# Mutating a nanobody against the lipoprotein Blc

The target was the bacterial outer membrane lipoprotein Blc.

Target sequence: MKKILQCIRYLALFTLPATLSGCLGYPAGVAPVSDFDINRYLGKWYEIARLDHPFERGLSEVTAEYSLREDDSVKVLNQGYSAADSEWESATGVARFVTGTDQGYLKVSFFGPFYGSYVVFELDHDNYEWAFVSGPNHDYLWLLSRSPHPDEALKARFVSTAKARGFDTTALIFVEHGALAPPSP

Starting nanobody, numbered sequentially along the chain: DVQLVESGGGLVQPGGSLRLSCAASGFTASDYIMGWFRQAPGKEREFIGAIIWRGGSTFYAVSVKGRFTISRDNSKNTLYLQMNSLRPEDTAVYYCAAKALSSTDPDEDDNYWGQGTLVTVSS

Predicted structure:
């Protein structure tokens, strides 16, 4: 009787942290894609749309570039143009897989030891031409594309999907990309 | 050499306000992200908030959002943390940190750290 009660107390104490870790990672209805291949995800992505936040406020021409590091973590290079400051801004960070390398669930840091969630919840599995990305909650949303000017069908699909998943699509900013941006090969 | 020196810590009553300063030397802050962390006794170091110096963009941990404000003074190369509506759970040693925007690995420990300043929130 006493041994069983002691075991129950220990189990309750140790199971709570695991539940909190799993639930705090991303919004309900925004599960990471499976069969994710990081090697196909590397390279340059154009940010086509975002829900705005302090890191990107006022930026246009926003891109992200991903490359593998020697320790198999992902180097993140974010760049954008500030019209207010008439200059380009950049930030370099690191991303790591949270659950496994075949899941579109990463964490990103630009200022260690702090990490934020990076969740690919929709992906062009055939060609890796576009991705829908969420952060830790419904305030963080991105549409990424290999092209700076994807067709209107993709944008419409993104808005519809995001709305269905509980994001505030009326707050979306569609990012301007100028004619001087490098074309895709 | 890079140095970060925090100041402005002390004893404050619940609901009070306090302003911390972090004087930076030995580098040009515009190439850096700078921010505040805190550590309560027996707890791990907690992120408070940061600023990308060049653009002035700030962001905050959920625990302090709406109560704490980060600002900078380019002429003094100084980072500030304005803390309002202080609570007993804000009691901690507060650390200023800086990381070069070129640094990519938080596990490489490329951050510069100050020595910390103690904030005690108590009746």
């Amino acid at each position: 009787m006493k041994k069983i009660l002691q075991c129950i107390r220990y189990l309750a104490l140790f199971t709570l942290p695991a539940t909190l870790s799993g639930c705090l990672g991303y919004p309900a209805g925004v599960a990471p894609v499976s069969d994710f291949d990081i090697n196909r995800y590397l390279g340059k992505w154009y940010e086509i749309a975002r829900l705005d936040h302090p890191f990107e406020r006022g930026l246009s021409e926003v891109t992200a570039e991903y490359s593998l590091r020697e320790d198999d973590s992902v180097k993140v290079l974010n760049q954008g143009y500030s019209a207010a400051d008439s200059e380009w801004e950049s930030a370099t960070g690191v991303a790591r897989f949270v659950t496994g390398t075949d899941q579109g669930y990463l964490k990103v840091s630009f200022f260690g030891p702090f990490y934020g969630s990076y969740v690919v919840f929709e992906l062009d599995h055939d060609n890796y031409e576009w991705a829908f990305v969420s952060g830790p909650n419904h305030d963080y949303l991105w549409l990424l594309s290999r092209s700076p000017h994807p067709d209107e069908a993709l944008k419409a699909r993104f808005v519809s999907t995001a709305k269905a998943r509980g994001f505030d699509t009326t707050a979306l900013i569609f990012v301007e990309h100028g004619a001087l941006a490098p074309p895709s090969p | 050499d890079v140095q970060l020196v925090e100041s402005g810590g002390g004893l404050v009553q619940p609901g009070g306000s306090l302003r911390l300063s972090c004087a930076a030397s030995g580098f040009t802050a515009s190439d850096y992200i700078m921010g505040w962390f805190r550590q309560a006794p027996g707890k791990e170091r907690e992120f408070i908030g940061a600023i990308i110096w060049r653009g002035g963009s700030t962001f905050y941990a959920v625990s302090v959002k709406g109560r704490f404000t980060i600002s900078r003074d380019n002429s003094k190369n100084t980072l500030y943390l304005q803390m309002n509506s202080l609570r007993p759970e804000d009691t901690a040693v507060y650390y200023c940190a800086a990381k070069a925007l070129s640094s990519t690995d938080p596990d490489e420990d490329d951050n510069y750290w100050g020595q910390g300043t103690l904030v005690t929130v108590s009746s």

All structures and binding outcomes here came from a model's predictions, not from experiments.

## Round 1: Positions 54 and 104

The nanobody received isoleucine in place of both Arg54 in CDR2 and Thr104 in CDR3, and was predicted to bind worse than the starting design, which remained the reference. Arg54 had rested against Blc's Glu87, and Thr104 against its Lys75 and Thr92. Hydrophobic side chains may have suited these polar surroundings poorly, but the variant could not be placed reliably, and neither mutation could be blamed alone.

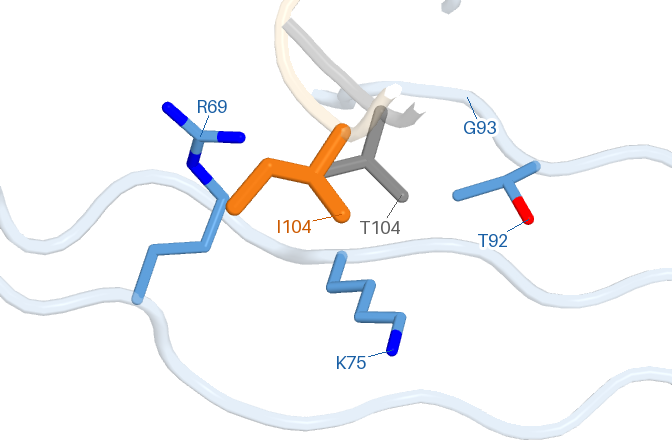
Isoleucine (orange) in place of Thr104 (gray), with Blc's Arg69, Lys75, Thr92 and Gly93 in blue. In every panel, a dashed line is a polar contact in that particular model; the text goes by what most predictions agree on, which may be fewer bonds.

## Round 2: Position 101

Alanine in place of Leu101, in CDR3, left predicted binding about the same. Either residue only grazed Blc's Ser90, Ala91 and Thr92. As the nanobody shifted, its Ser57 gained hydrogen bonds to the target's Glu89 and Phe55 backbone, while its Ile52 and Trp113 lost contact with the target's Phe55 and Pro113, respectively. These changes may have canceled out, and the reference kept its leucine.

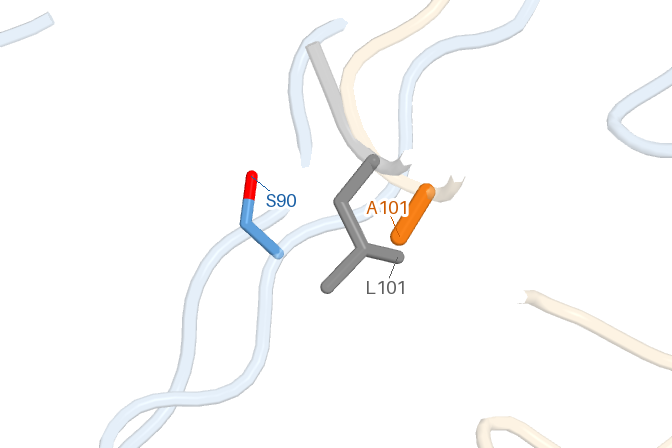
Alanine in place of Leu101, with Blc's Ser90.

## Round 3: Position 57

Methionine in place of Ser57, in CDR2, was disfavored by the calculation and dropped. The serine had made only glancing contact with Blc's Pro54. A long side chain may have crowded that spot, although no dependable structure emerged to show it.

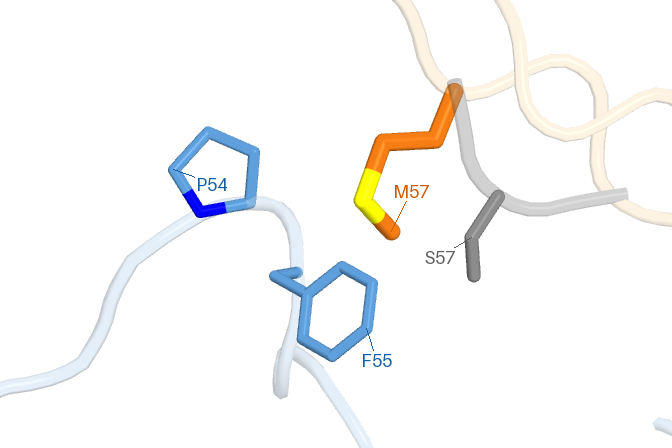
Methionine in place of Ser57, with Blc's Pro54 and Phe55.

## Round 4: Position 107

With leucine in place of Asp107, in CDR3, the nanobody was less likely to bind, by the model. The aspartate had formed a salt bridge with Blc's Arg96, which uncharged leucine could not reproduce. That loss was a plausible cause, though the leucine's own contacts were uncertain. The reference stood.

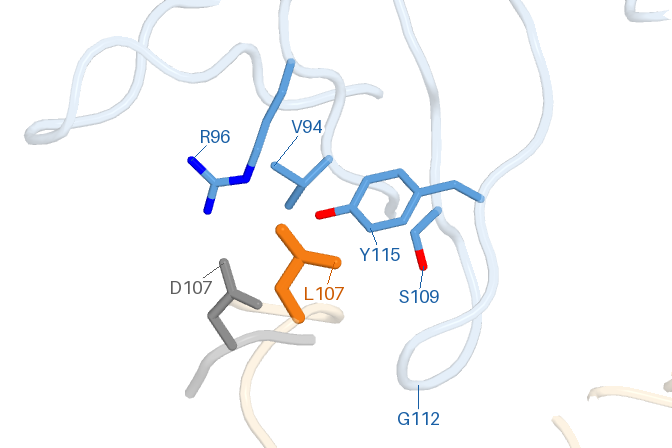
Leucine in place of Asp107, with Blc's Val94, Arg96 and Tyr115.

## Round 5: Position 54

Asparagine in place of Arg54 was predicted to weaken binding and was not kept. The model did not settle on a position for this variant. Like the earlier isoleucine, asparagine lacked arginine's length and positive charge, suggesting that polarity alone was not enough beside Blc's acidic Glu87.

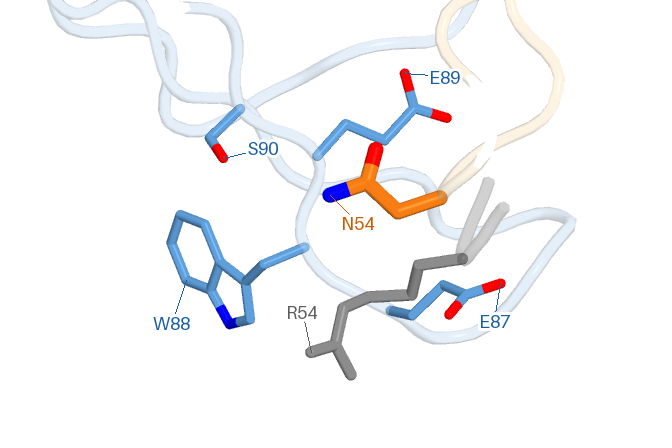
Asparagine in place of Arg54, with Blc's Glu87, Trp88, Glu89 and Ser90.

## Round 6: Position 108

Lysine in place of Glu108, in CDR3, was inferior by the score, leaving the reference unchanged. The glutamate had made a salt bridge with Blc's Arg69. Reversing the charge probably turned attraction into repulsion, but the new complex was too uncertain to confirm this.

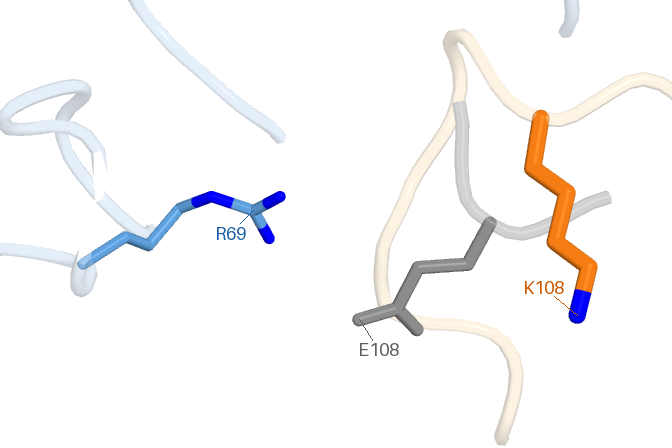
Lysine in place of Glu108, with Blc's Arg69.

## Round 7: Position 102

Aspartate in place of Ser102, in CDR3, was favored by the calculation, and this variant became the reference. The serine had no consistent partner, and the aspartate merely brushed Blc's Thr92. However, the nanobody repositioned: the backbones of its Thr104 and Pro106 gained hydrogen bonds to the target's Lys75 and Arg69, respectively, and its framework Phe47 met the target's Phe111. The benefit therefore seemed indirect, perhaps arising from how the loop sat.

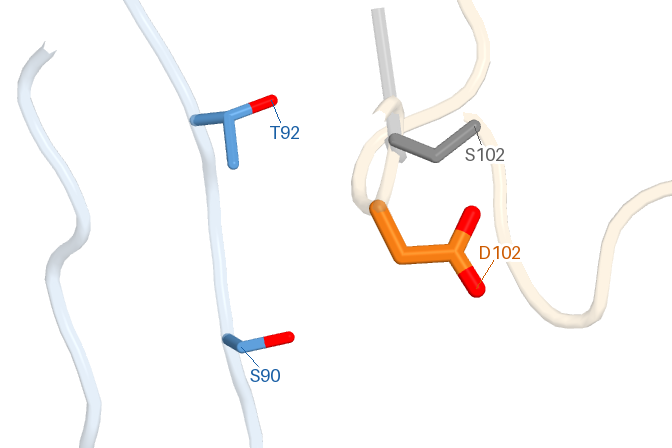
Aspartate in place of Ser102, with Blc's Ser90 and Thr92.

## Round 8: Position 104

With proline in place of Thr104, the nanobody was predicted to bind better, and the mutation was carried forward. Both residues made a backbone hydrogen bond to Blc's Lys75. Elsewhere, the nanobody's Ile33 gained contact with the target's Phe55, as did its Ser57 with the target's Pro54, while its Asp105 lost a salt bridge to the target's Arg69. Proline's ring may have held CDR3 in a suitable shape, a restraint that neither threonine nor the earlier isoleucine could offer.

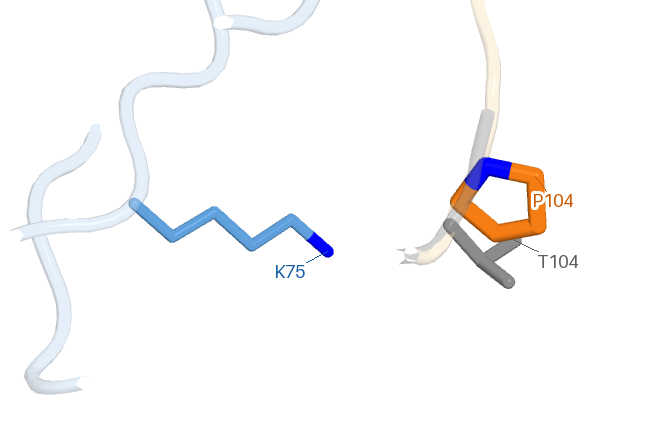
Proline in place of Thr104, with Blc's Lys75.

## Round 9: Position 55

Arginine in place of Gly55, in CDR2, was predicted to strengthen binding and entered the reference. Glycine had made no lasting contact. Arginine formed hydrogen bonds to the backbones of Blc's Phe55 and Arg57, lay against its Leu59 and Glu89, and made a salt bridge with that glutamate.

The nanobody also moved, bringing its Leu101 against the target's Glu89 and giving up the two contacts gained in round 8. Arginine's reach and its positively charged tip, able to donate several hydrogen bonds, probably outweighed those losses.

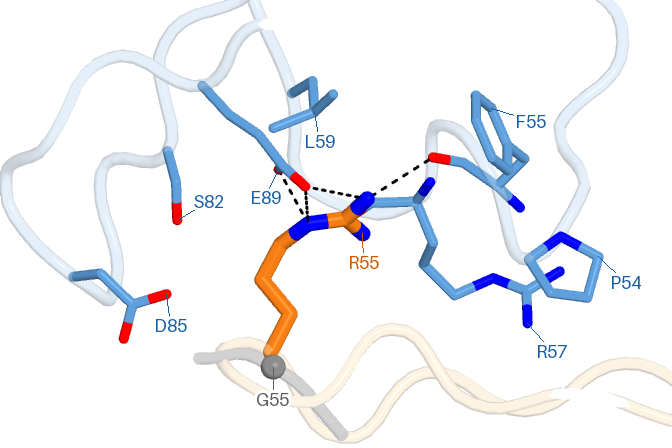
Arginine in place of Gly55, with Blc's Phe55, Arg57, Leu59 and Glu89.

## Round 10: Position 55

Serine in place of Arg55 was inferior by the score, so arginine stayed. Serine only skimmed Blc's Glu89, without the salt bridge, backbone hydrogen bonds or Leu59 contact. In the shifted complex, the nanobody's Leu101 also came away from Glu89. A short, neutral side chain apparently could not span these partners.

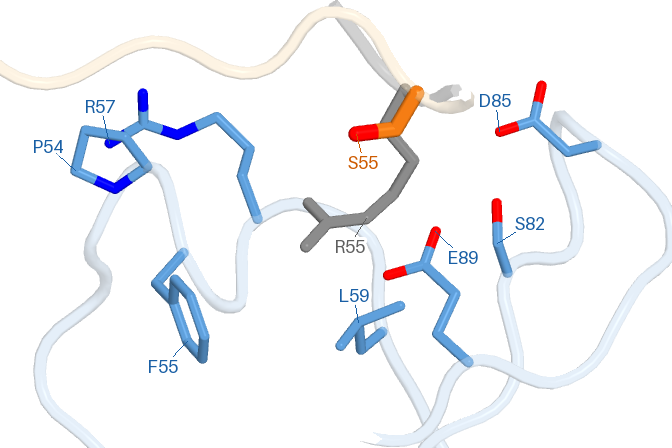
Serine in place of Arg55, with Blc's Phe55, Arg57, Leu59 and Glu89.

## Round 11: Positions 35 and 99

Glutamate in place of Gly35 in CDR1, together with asparagine in place of Lys99 in CDR3, was strongly disfavored by the calculation, and neither was retained. Lys99 had packed against Blc's Phe111, with Gly35 just within reach of the same residue. Adding a charge beside that aromatic ring could have been costly, as could removing lysine's long hydrocarbon stem. With paired mutations and no trustworthy structure, the causes could not be separated.

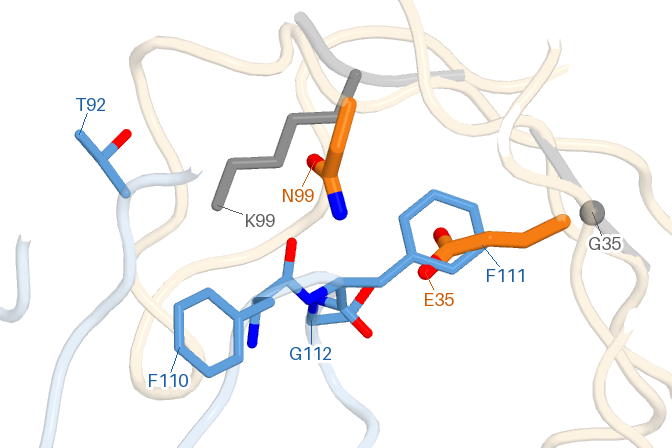
Asparagine in place of Lys99 and glutamate in place of Gly35, overlaid on the reference pose, with Blc's Phe110, Phe111 and Gly112.

## Round 12: Position 106

Tryptophan in place of Pro106, in CDR3, made the nanobody far less likely to bind, by the model. Proline had nestled against Blc's Lys75, Thr92, Gly93 and Val94, with a backbone hydrogen bond to Arg69. The variant's placement was unresolved, but tryptophan was plausibly too bulky for that surface, and the loop may also have needed proline's stiffness. The reference was unchanged.

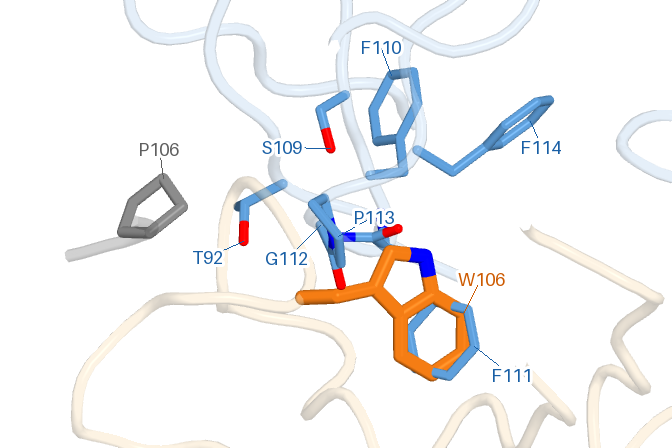
Tryptophan in place of Pro106, overlaid on the reference pose, with Blc's Thr92 and Ser109 through Phe114.

## Round 13: Positions 33 and 104

A variant with threonine in place of both Ile33 in CDR1 and Pro104 in CDR3 was predicted to bind much worse and was set aside. Thr33 still touched Blc's Phe111, while the backbone hydrogen bond at position 104 switched from the target's Lys75 to its Arg69.

In the altered arrangement, the nanobody's Phe47, Leu101 and Asp102 lost their respective contacts with Blc's Phe111, Glu89 and Ser90. Its Arg54 and Phe59 gained contacts with Blc's Glu89 and Phe114, apparently too little to compensate. Round 8 suggested that losing proline contributed, but the share owed to position 33 remained unknown.

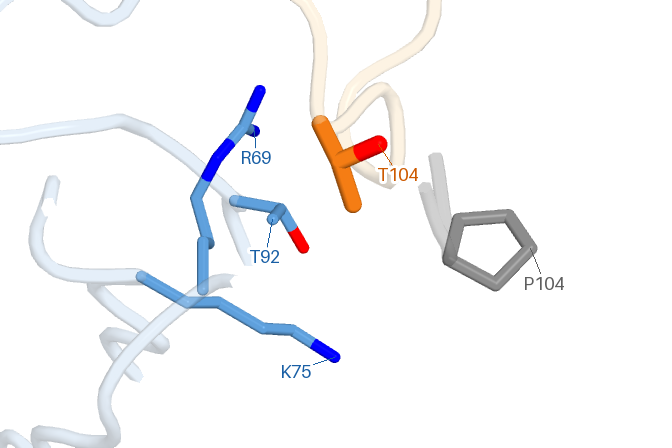
Threonine in place of Pro104, with the reference nanobody overlaid on the new pose beside Blc's Arg69, Lys75 and Thr92.

## Round 14: Positions 57 and 98

Alanine in place of Ser57 in CDR2, combined with valine in place of Ala98 in CDR3, was superior by the score, and both mutations joined the reference. As before, position 57 lightly touched Blc's Pro54, and position 98 its Phe111. The nanobody's Arg55 stopped packing against the target's Glu89 but kept the salt bridge, and its Asp31 came near that same negative charge. These contacts did not explain the improvement, and neither mutation was tested alone.

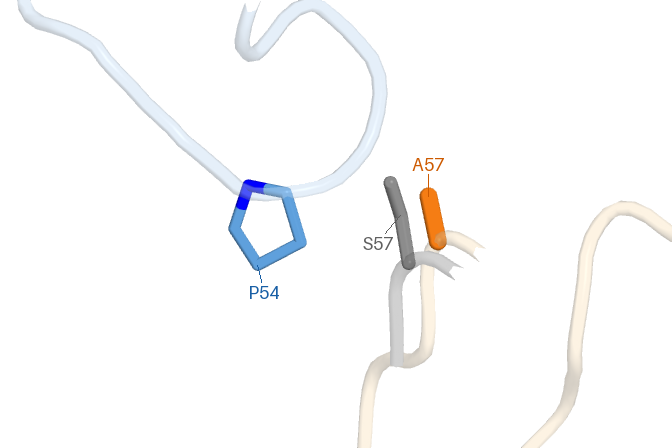
Alanine in place of Ser57, with Blc's Pro54.

## Round 15: Position 55

Aspartate in place of Arg55 was predicted to weaken binding greatly and was not adopted. It found no stable partner, forfeiting arginine's interactions with Blc's Phe55, Arg57, Leu59 and Glu89. The nanobody shifted, and its Leu101 and Asp102 parted from the target's Glu89 and Ser90. Repulsion from Glu89 may explain why the setback was larger than with neutral serine.

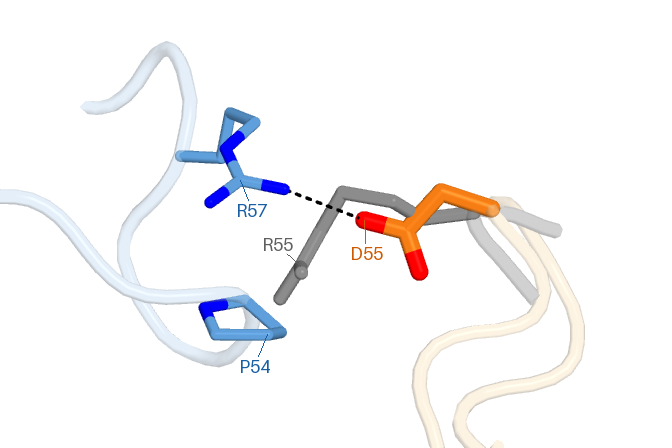
Aspartate in place of Arg55, with the reference nanobody overlaid on the new pose beside Blc's Pro54 and Arg57.

## The resulting design

The best design came from round 14 and was predicted to bind far better than the start. It carried arginine in place of Gly55, alanine in place of Ser57, valine in place of Ala98, aspartate in place of Ser102 and proline in place of Thr104.

Final nanobody: DVQLVESGGGLVQPGGSLRLSCAASGFTASDYIMGWFRQAPGKEREFIGAIIWRRGATFYAVSVKGRFTISRDNSKNTLYLQMNSLRPEDTAVYYCAVKALDSPDPDEDDNYWGQGTLVTVSS

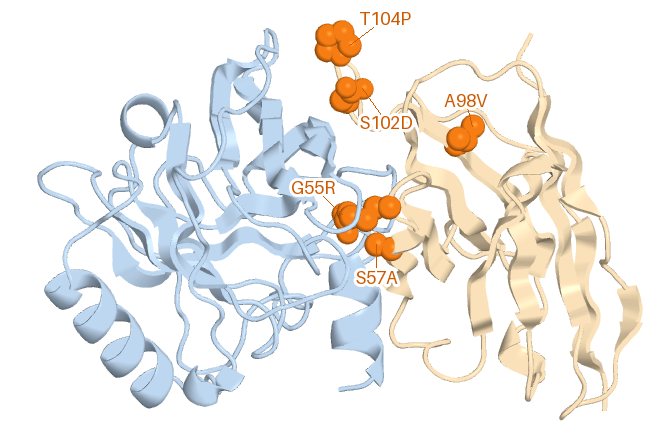
The final complex, with Blc pale blue, the nanobody pale orange and the mutated side chains as orange spheres.

## What the predictions favored against Blc

The modeled interface relied on nonpolar packing around Blc's loop from Phe111 to Phe114, supplied by nanobody residues including Ile33, Phe37, Phe47, Ala50, Ala97, Lys99 and Trp113. The nanobody's Ile52 and Phe59 covered the target's Phe55.

In CDR2, the predictions favored long, positive side chains: Arg54 facing Blc's Glu87, and Arg55 reaching its Glu89 and nearby backbone. In CDR3, they favored prolines at 104 and 106, whose backbones bonded to Blc's Lys75 and Arg69, and acidic residues at 102, 107 and 108. The last two were tested only in the starting design; by the end, Glu108 had replaced Asp107 as the partner of Blc's Arg96.

The calculations argued against shorter neutral residues at nanobody positions 54 and 55, reversed charges at 55 and 108, and bulky side chains at 57 and 106. They also suggested caution with new polar groups around Blc's Phe111, although that evidence came only from paired mutations.